# Side-chain swaps in a minibinder against RuvC

The target was the crossover junction endodeoxyribonuclease RuvC from Myxococcota.

Target sequence: MRILGVDPGTLHLGWGLVDSAGNRMRHVAHGVIDLNAKEHLATRLDQMERELSAVIREFRPEGGSVETLFFHKDPQAASKLGHARGVVLFTLARAGLPVFEYAPTKVKQTVTGRGRADKKQVAMMIRTLFALERPPKSDAADALALAVTHLRRAPLDAMLQANPALRPKKTSRRSPPARKKSL

Starting binder sequence: DKEEVEEDLYRSLRIVVAFLRGQDGDAFAAEVEREGRAAVLRALREHDDEDDIMPYFFDELHRIIKRARAR

The predicted pose of the binder on its target:
Amino acid sequence: MRILGVDPGTLHLGWGLVDSAGNRMRHVAHGVIDLNAKEHLATRLDQMERELSAVIREFRPEGGSVETLFFHKDPQAASKLGHARGVVLFTLARAGLPVFEYAPTKVKQTVTGRGRADKKQVAMMIRTLFALERPPKSDAADALALAVTHLRRAPLDAMLQANPALRPKKTSRRSPPARKKSL
Amino acid sequence: DKEEVEEDLYRSLRIVVAFLRGQDGDAFAAEVEREGRAAVLRALREHDDEDDIMPYFFDELHRIIKRARAR
Repeated sequence: MRILGVDPGTLHLGWGLVDSAGNRMRHVAHGVIDLNAKEHLATRLDQMERELSAVIREFRPEGGSVETLFFHKDPQAASKLGHARGVVLFTLARAGLPVFEYAPTKVKQTVTGRGRADKKQVAMMIRTLFALERPPKSDAADALALAVTHLRRAPLDAMLQANPALRPKKTSRRSPPARKKSL
Repeated sequence: DKEEVEEDLYRSLRIVVAFLRGQDGDAFAAEVEREGRAAVLRALREHDDEDDIMPYFFDELHRIIKRARAR
């Protein structure tokens, strides 16, 4: 299974691709889409869409992993992030990819064991896990961390969904409606 | 403080070893864990500040893994 992690920004967009098969994960590629601060926002968002779509066409991921937008202390920063994130979600959806979202603390907990790890520790862990010759740039390391988070968390989240409230699955021949089982 | 840094180093090592066990099997992961534990002790002995300890440890661990794969 190949997952594309995306770390959105209006000047720098990190992307990273990780393959998994069983218990194995393999680094495929990573990079940063650099946008020109002298260009208008609309032009930068257009370029972001085109370049991210090119990454999707080249590598053919099976899903996207992005950071959940939480309440920011700075409304202007939240707005700029919202523009970039909107383009990323649109680009993934138009490519027919399922989108998975993770909180920053969940990503850090998954990769480093600490929900409040700094960005240097995330990058050092990513380099070490994949034996990369050089540490990825911060945005790309965060994007790779998002892909790793999905590949590690999705099996666990499926197991948690199998709680007693979902337990009418004693007979596998029944095909109960998903909404009835979820509540 | 140095106890908190030590705990962080062992936590990081544990995550790396679990990852390598899936990639390369139990024997490989056990060897990296053994050498990695020695690297934790060296990093703590030779440095006092977290800003020096952490990069030293991760550089050592990176070299341990690369060397083990190249054999």

Every structure and outcome described here came from computational prediction, and none was measured in an experiment.

## Arg11 to Tyr

Swapping Arg11 for Tyr in the binder's first helix weakened predicted binding. Both side chains lay against the target's loop residues Gly113 and Arg114, and tyrosine removed a close approach between like charges. However, binder Ile15 shifted from target Thr112 to Gly113, so the rigid ring may have fitted this loop less well than a flexible chain. The starting sequence remained the working design.

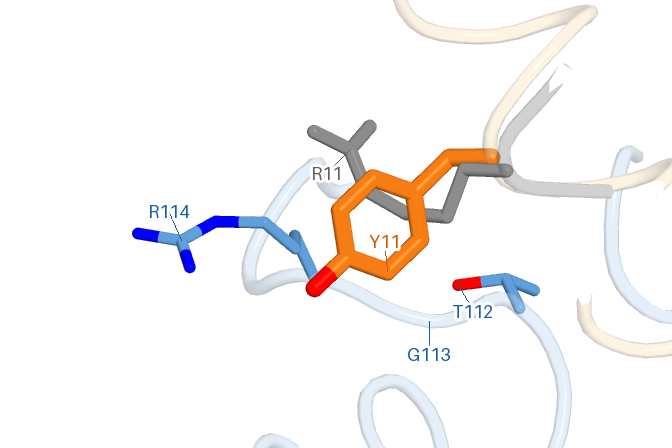
Arg11 to Tyr beside target Thr112, Gly113 and Arg114, with the old side chain in gray, the new one in orange and target residues in blue. The close-ups each come from a single predicted structure, whose polar contacts are dashed; the text follows the consensus of the predictions, so the two can differ.

## Phe58 to Tyr

The expectation for Phe58 to Tyr, in the binder's third helix, was essentially unchanged binding. Tyrosine kept the ring's contacts with target Met124 and Met125 and also reached Gln121, while binder Arg11 lost touch with the target loop. The methionine surface apparently accepted either aromatic ring, and Phe58 was retained.

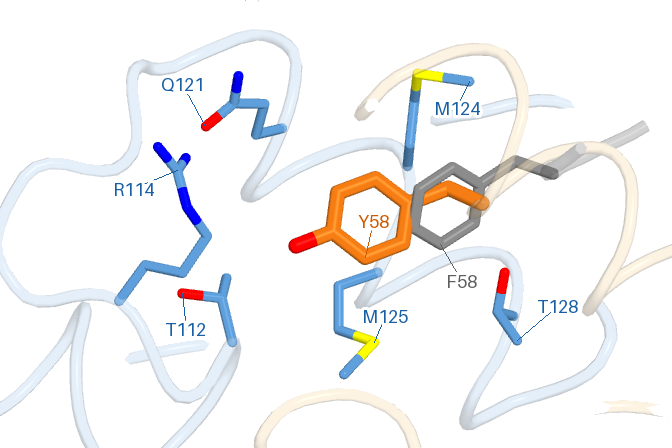
Phe58 to Tyr, with target residues including Gln121, Met124 and Met125.

## Gln23 to Ser

According to the prediction, Gln23 to Ser made the binder no better or worse at holding the target. Gln23, in the first helix, had rested on the target's strand residues Arg24 and Met25, hydrogen bonding through its own backbone to the former and to the backbone of the latter. Serine only grazed them, suggesting that glutamine's contacts brought little net benefit. The swap was not adopted.

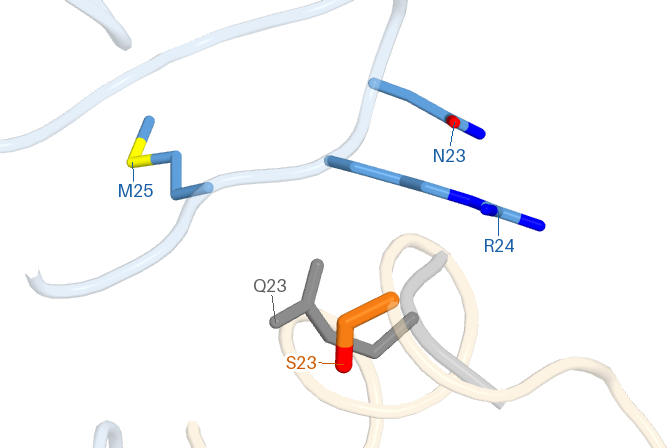
Gln23 to Ser near target Asn23, Arg24 and Met25.

## Met54 to Val

Incorporating Val in place of Met54 did not appreciably alter predicted affinity. Methionine had reached from the third helix to target Gln121, whereas the shorter valine just brushed Gln121 and Met124. A nonpolar chain against a polar glutamine was probably a minor contact, and the working design kept Met54.

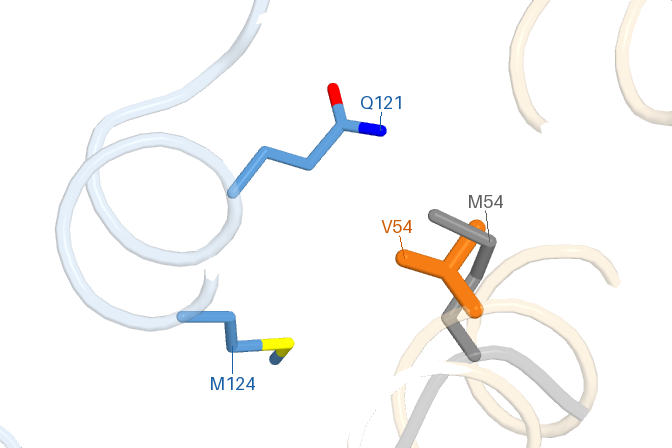
Met54 to Val opposite target Gln121 and Met124.

## Gln23 to Asn

Gln23 to Asn was a gain for predicted binding. Asparagine still lay against target Arg24 and hydrogen bonded to the backbone of Met25, but gave up the backbone hydrogen bond to Arg24 and the packing on Met25. These contacts alone did not explain the gain. Possibly the shorter amide reached the strand with less loss of flexibility than glutamine, while serine was too short to bond there. This variant became the working design.

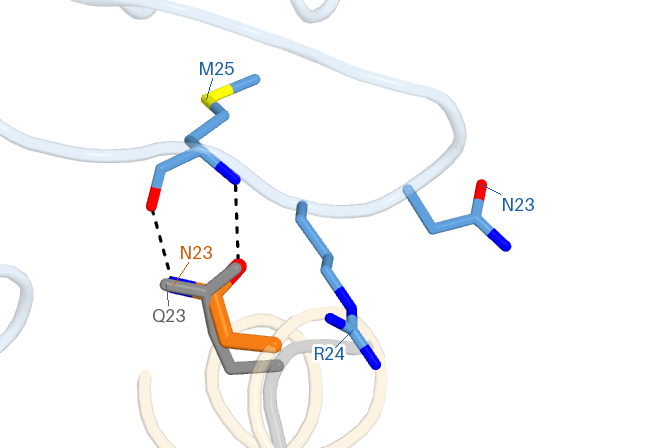
Gln23 to Asn alongside target Asn23, Arg24 and Met25.

## Ile15 to Leu, Asn23 to Glu and Pro55 to Met

Together, Ile15 to Leu, Asn23 to Glu and Pro55 to Met greatly weakened modelled binding. In the first helix, Leu15 still met target Thr112 and Met125, and Glu23 kept asparagine's contacts with Arg24 and Met25. In the third, Met55 skimmed target Met124 as proline had. With so little altered, the contacts offered no explanation, and no single swap could be blamed. All were discarded.

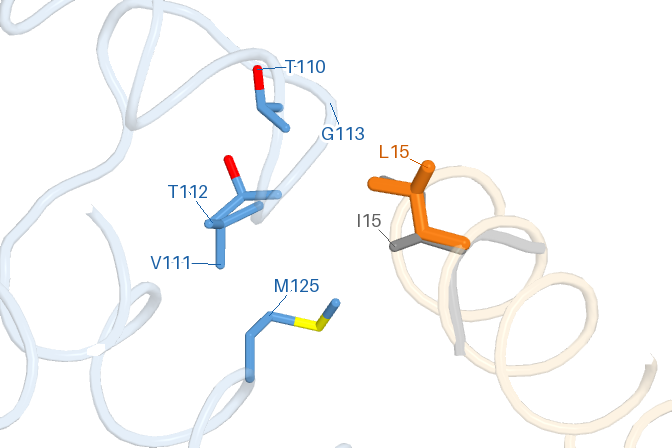
The Ile15 to Leu swap, with target residues including Val111, Thr112 and Met125.

## Met54 to Leu

Met54 to Leu was expected to leave binding much as it was. Leucine lost methionine's contact with target Gln121 and made only a glancing approach to Met124. Like valine before it, it implied that this position contributed little. Methionine stayed.

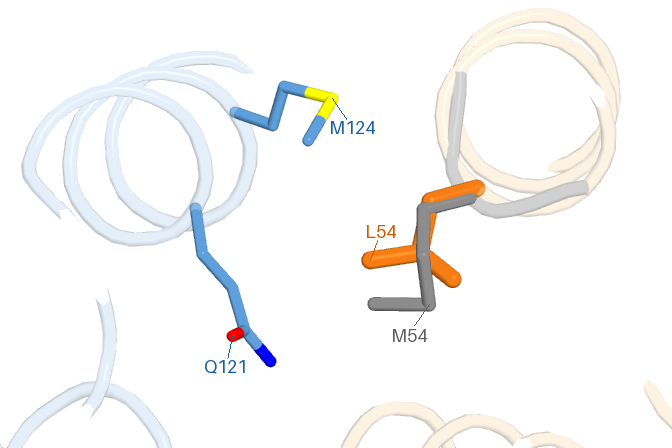
Met54 to Leu near target Gln121 and Met124.

## Gly22 to Ala

In the prediction, Gly22 to Ala left the binder holding the target about as well as before. Glycine, in the first helix, had scarcely met target Asn23 and Arg24, whereas alanine's methyl group settled against the target's Asn23. This small contact with a polar loop residue seemed to add little, and the working design was unchanged.

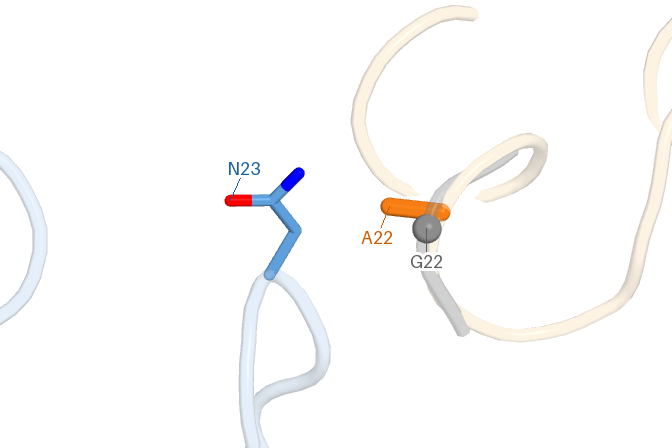
Gly22 to Ala next to target Asn23.

## Asp8 to Asn, Gly22 to Ala and Lys66 to Val

Incorporating Asp8 to Asn, Gly22 to Ala and Lys66 to Val boosted predicted affinity. Asn8, in the first helix, stayed against target Arg114 but lost aspartate's salt bridge, and binder Glu50 paired with that arginine instead. Ala22 again met the target's Asn23, while position 66 in the third helix had no lasting target contact as either residue. Binder Pro55 and Phe58 gained packing on target Met124 and Thr128, respectively, which suggested a closer seating of the third helix.

Because Ala22 alone had been neutral, the gain probably required at least one of the other swaps, but their effects were not separated. All three entered the working design.

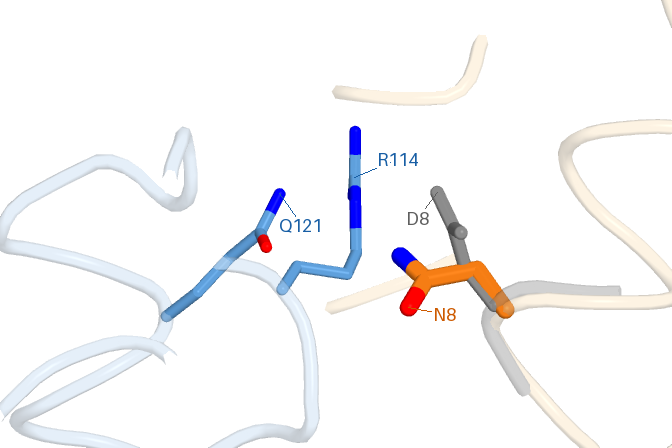
The Asp8 to Asn swap, with target Arg114 and Gln121.

## Phe19 to Ile

Phe19 to Ile was a large loss for predicted binding. From the first helix, phenylalanine had occupied a hydrophobic patch formed by target Met25, Leu129 and Phe130. Isoleucine retained Met25 and Leu129 but touched Arg152 instead of Phe130, and binder Phe58 came away from target Thr128. The patch probably needed the size and flat face of an aromatic ring, which hydrophobicity alone could not replace. Phe19 was kept.

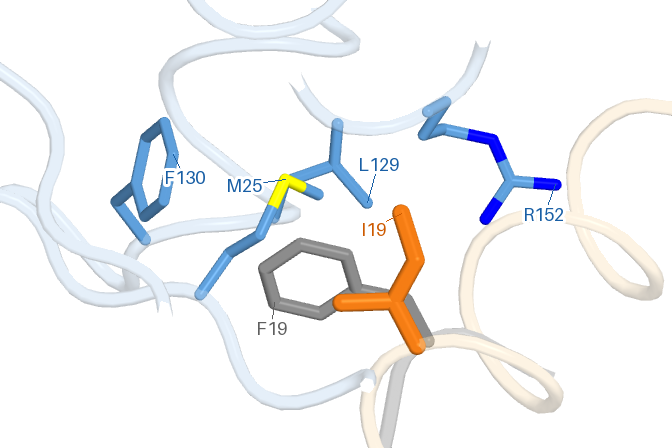
Phe19 to Ile among target Met25, Leu129, Phe130 and Arg152.

## Pro55 to Val

Swapping Pro55 for Val left modelled binding about where it stood. Proline had rested against target Met124, which valine only brushed. The binder also lost the salt bridge from Glu50 to target Arg114 and the contact of Phe58 with target Thr128, so these appeared dispensable in this variant. The swap was not carried forward.

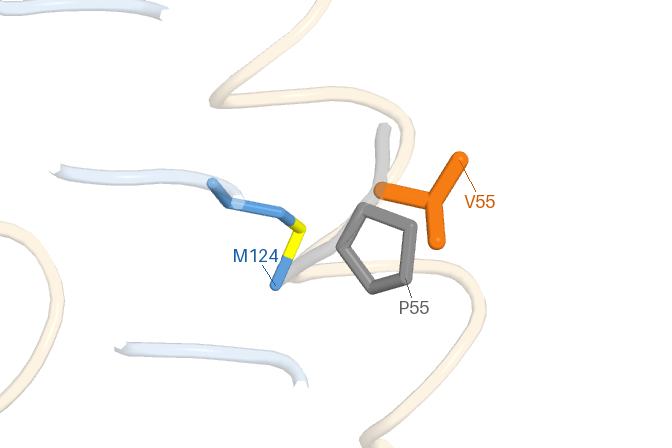
Pro55 to Val beside target Met124.

## Ser12 to Asn

No clear change in binding was expected from Ser12 to Asn. Serine, in the first helix, had made only faint contact with target Met125. Asparagine packed against it and hydrogen bonded to Gln121 and the backbone of Thr112. The new bonds may merely have replaced bonds to water, or been offset as binder Glu50 left target Arg114 and Phe58 left Thr128. Ser12 remained.

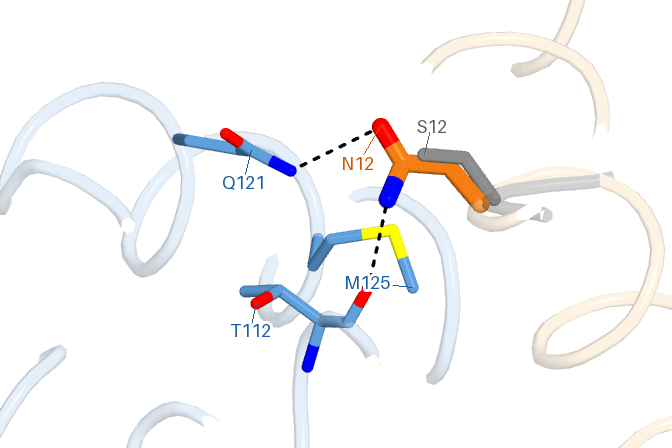
Ser12 to Asn with target Thr112, Gln121 and Met125.

## Ser12 to Pro

According to the prediction, Ser12 to Pro made the binder worse at holding the target. Proline packed more closely on target Met125 than serine had, but binder Arg11, Phe58 and His62 lost contacts with target Arg114, Thr128 and Leu132, respectively, despite new hydrogen bonds elsewhere. Unlike serine and asparagine, proline lacks the backbone amide hydrogen that sustains a helix, so it probably disturbed the first helix. The variant was set aside.

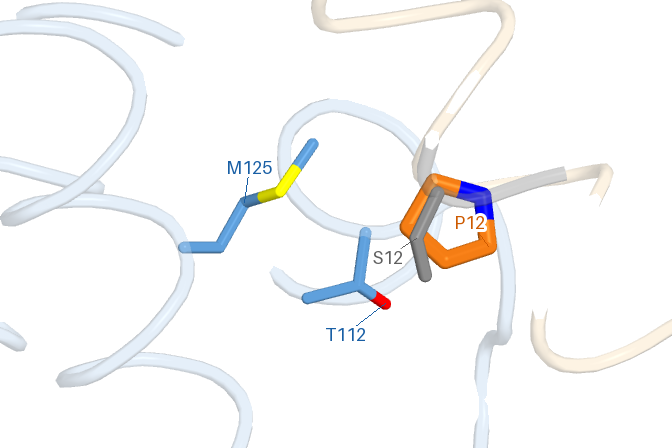
Ser12 to Pro facing target Thr112 and Met125.

## Glu50 to Asp, Phe58 to Gly and Arg69 to Ala

Introducing Glu50 to Asp, Phe58 to Gly and Arg69 to Ala, all in the third helix, sharply reduced predicted affinity. Asp50 did not keep the salt bridge to target Arg114, and Ala69 lost a marginal contact with Ala131. Where phenylalanine had covered target Met124, Met125 and Thr128, glycine hardly made contact. Removing the ring, and placing a flexible residue in a helix, was the most plausible cause, although that swap was not isolated. None was retained.

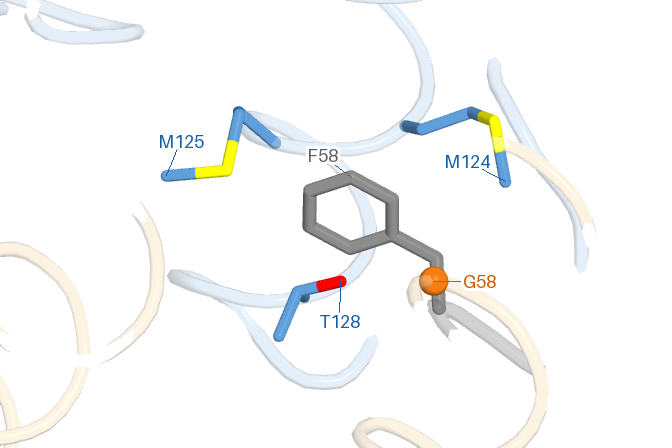
The Phe58 to Gly swap over target Met124, Met125 and Thr128.

## Glu50 to Ser

Glu50 to Ser made no real difference to predicted binding. Serine gave up the salt bridge to target Arg114 and found no other steady partner. The ion pair therefore seemed to be worth little, perhaps because water competed for both charges, and its loss was unlikely to explain the preceding variant. The working design kept Glu50.

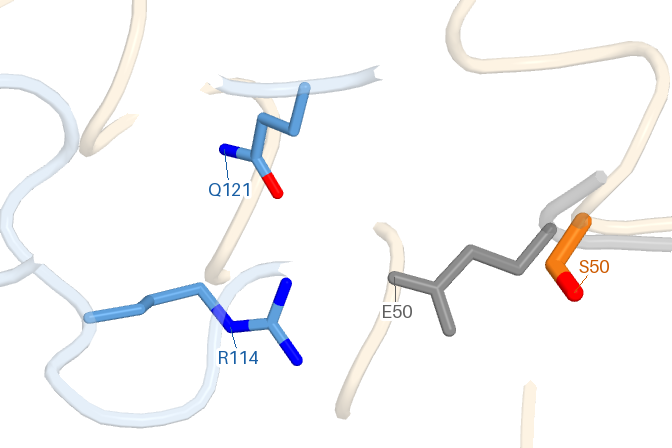
Glu50 to Ser near target Arg114 and Gln121.

## Val16 to Leu

Swapping Val16 for Leu in the first helix weakened computed binding. Valine had nestled against Met125, Thr128 and Leu129 on a target helix. Leucine kept the latter two but lost Met125, and binder Glu50 parted from target Arg114. The longer side chain probably fitted poorly in a space suited to compact valine, which was retained.

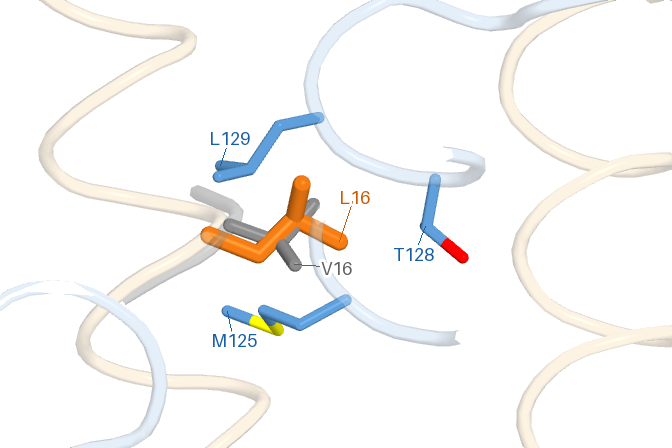
Val16 to Leu against target Met125, Thr128 and Leu129.

## Ala22 to Leu, Asn23 to Leu and Leu61 to Asn

Ala22 to Leu, Asn23 to Leu and Leu61 to Asn were together expected to weaken binding severely. The variant could not be placed reliably on the target, so its contacts were unknown. Previously, binder Ala22 had met the target's Asn23, binder Asn23 had bonded to the backbone of target Met25, and Leu61 had reached from the third helix to target Thr128. Leucine's side chain cannot form that hydrogen bond, and a polar residue at 61 might have loosened the packing, but the cause remained uncertain. The swaps were dropped.

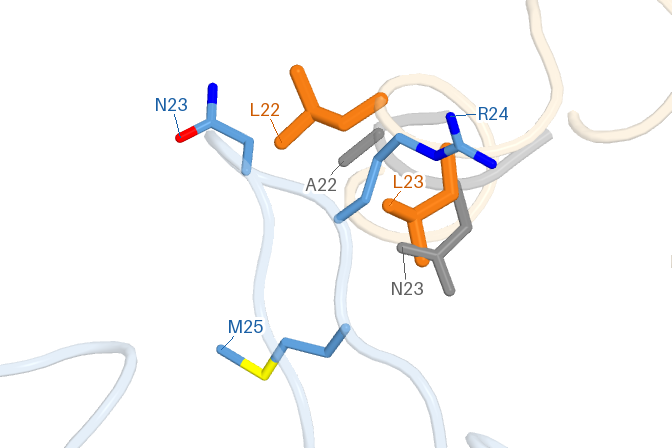
Asn23 to Leu and Ala22 to Leu near target Asn23, Arg24 and Met25, with the variant laid onto the earlier design's pose.

## Arg11 to Trp, Ala22 to Asn and Ile65 to Ala

In the prediction, Arg11 to Trp, Ala22 to Asn and Ile65 to Ala made the binder far worse at holding the target. Tryptophan only skirted the loop at target Gly113 and Arg114, where arginine had packed. Asn22 preserved the contact with the target's Asn23, while Ala65, in the third helix, lost light contacts with Thr128 and Ala131. Binder Glu50, Phe58 and His62 also lost interactions. The result agreed with the earlier cost of tyrosine at position 11, but could not be assigned to tryptophan alone. The working design stood.

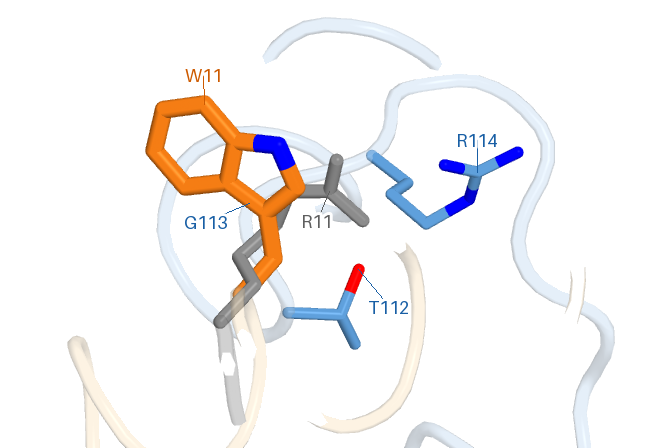
The Arg11 to Trp swap beside target Thr112, Gly113 and Arg114.

## The final design and the target's preferences

The best design overall carried Asp8 to Asn, Gly22 to Ala, Gln23 to Asn and Lys66 to Val. Its interface was modelled with confidence, and its predicted binding was far better than that of the starting binder.

Final binder sequence: DKEEVEENLYRSLRIVVAFLRANDGDAFAAEVEREGRAAVLRALREHDDEDDIMPYFFDELHRIIVRARAR

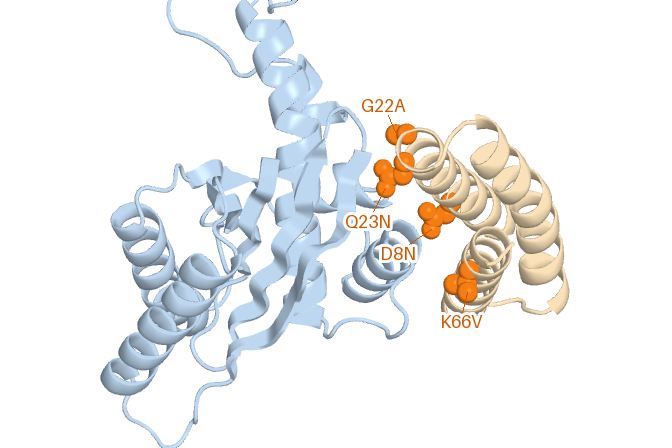
The whole final complex, with the target in pale blue, the binder in pale orange and side chains that differ from the start as orange spheres.

The predictions favored a closely fitted hydrophobic core, with aromatic Phe19 against target Met25, Leu129 and Phe130, and compact Val16 against Met125, Thr128 and Leu129. At binder position 58, either Phe or Tyr suited target Met124 and Met125. Binder Ile15 and Leu61 extended this core and were changed only in combinations that fared badly. Asp59 and His62 engaged the region around target Arg127, but were never varied.

At the margins, the predictions favored Asn at binder position 23, bonded to the backbone of target Met25, and Arg at 11, along the Gly113 and Arg114 loop. Asn8, Ala22 and Val66 helped as a set, while positions 50, 54 and 55 tolerated the single swaps tried. They argued against losing the ring at 19 and probably at 58, lengthening Val16, placing proline at 12 or an aromatic residue at 11, and counting on extra polar contacts alone to improve the design.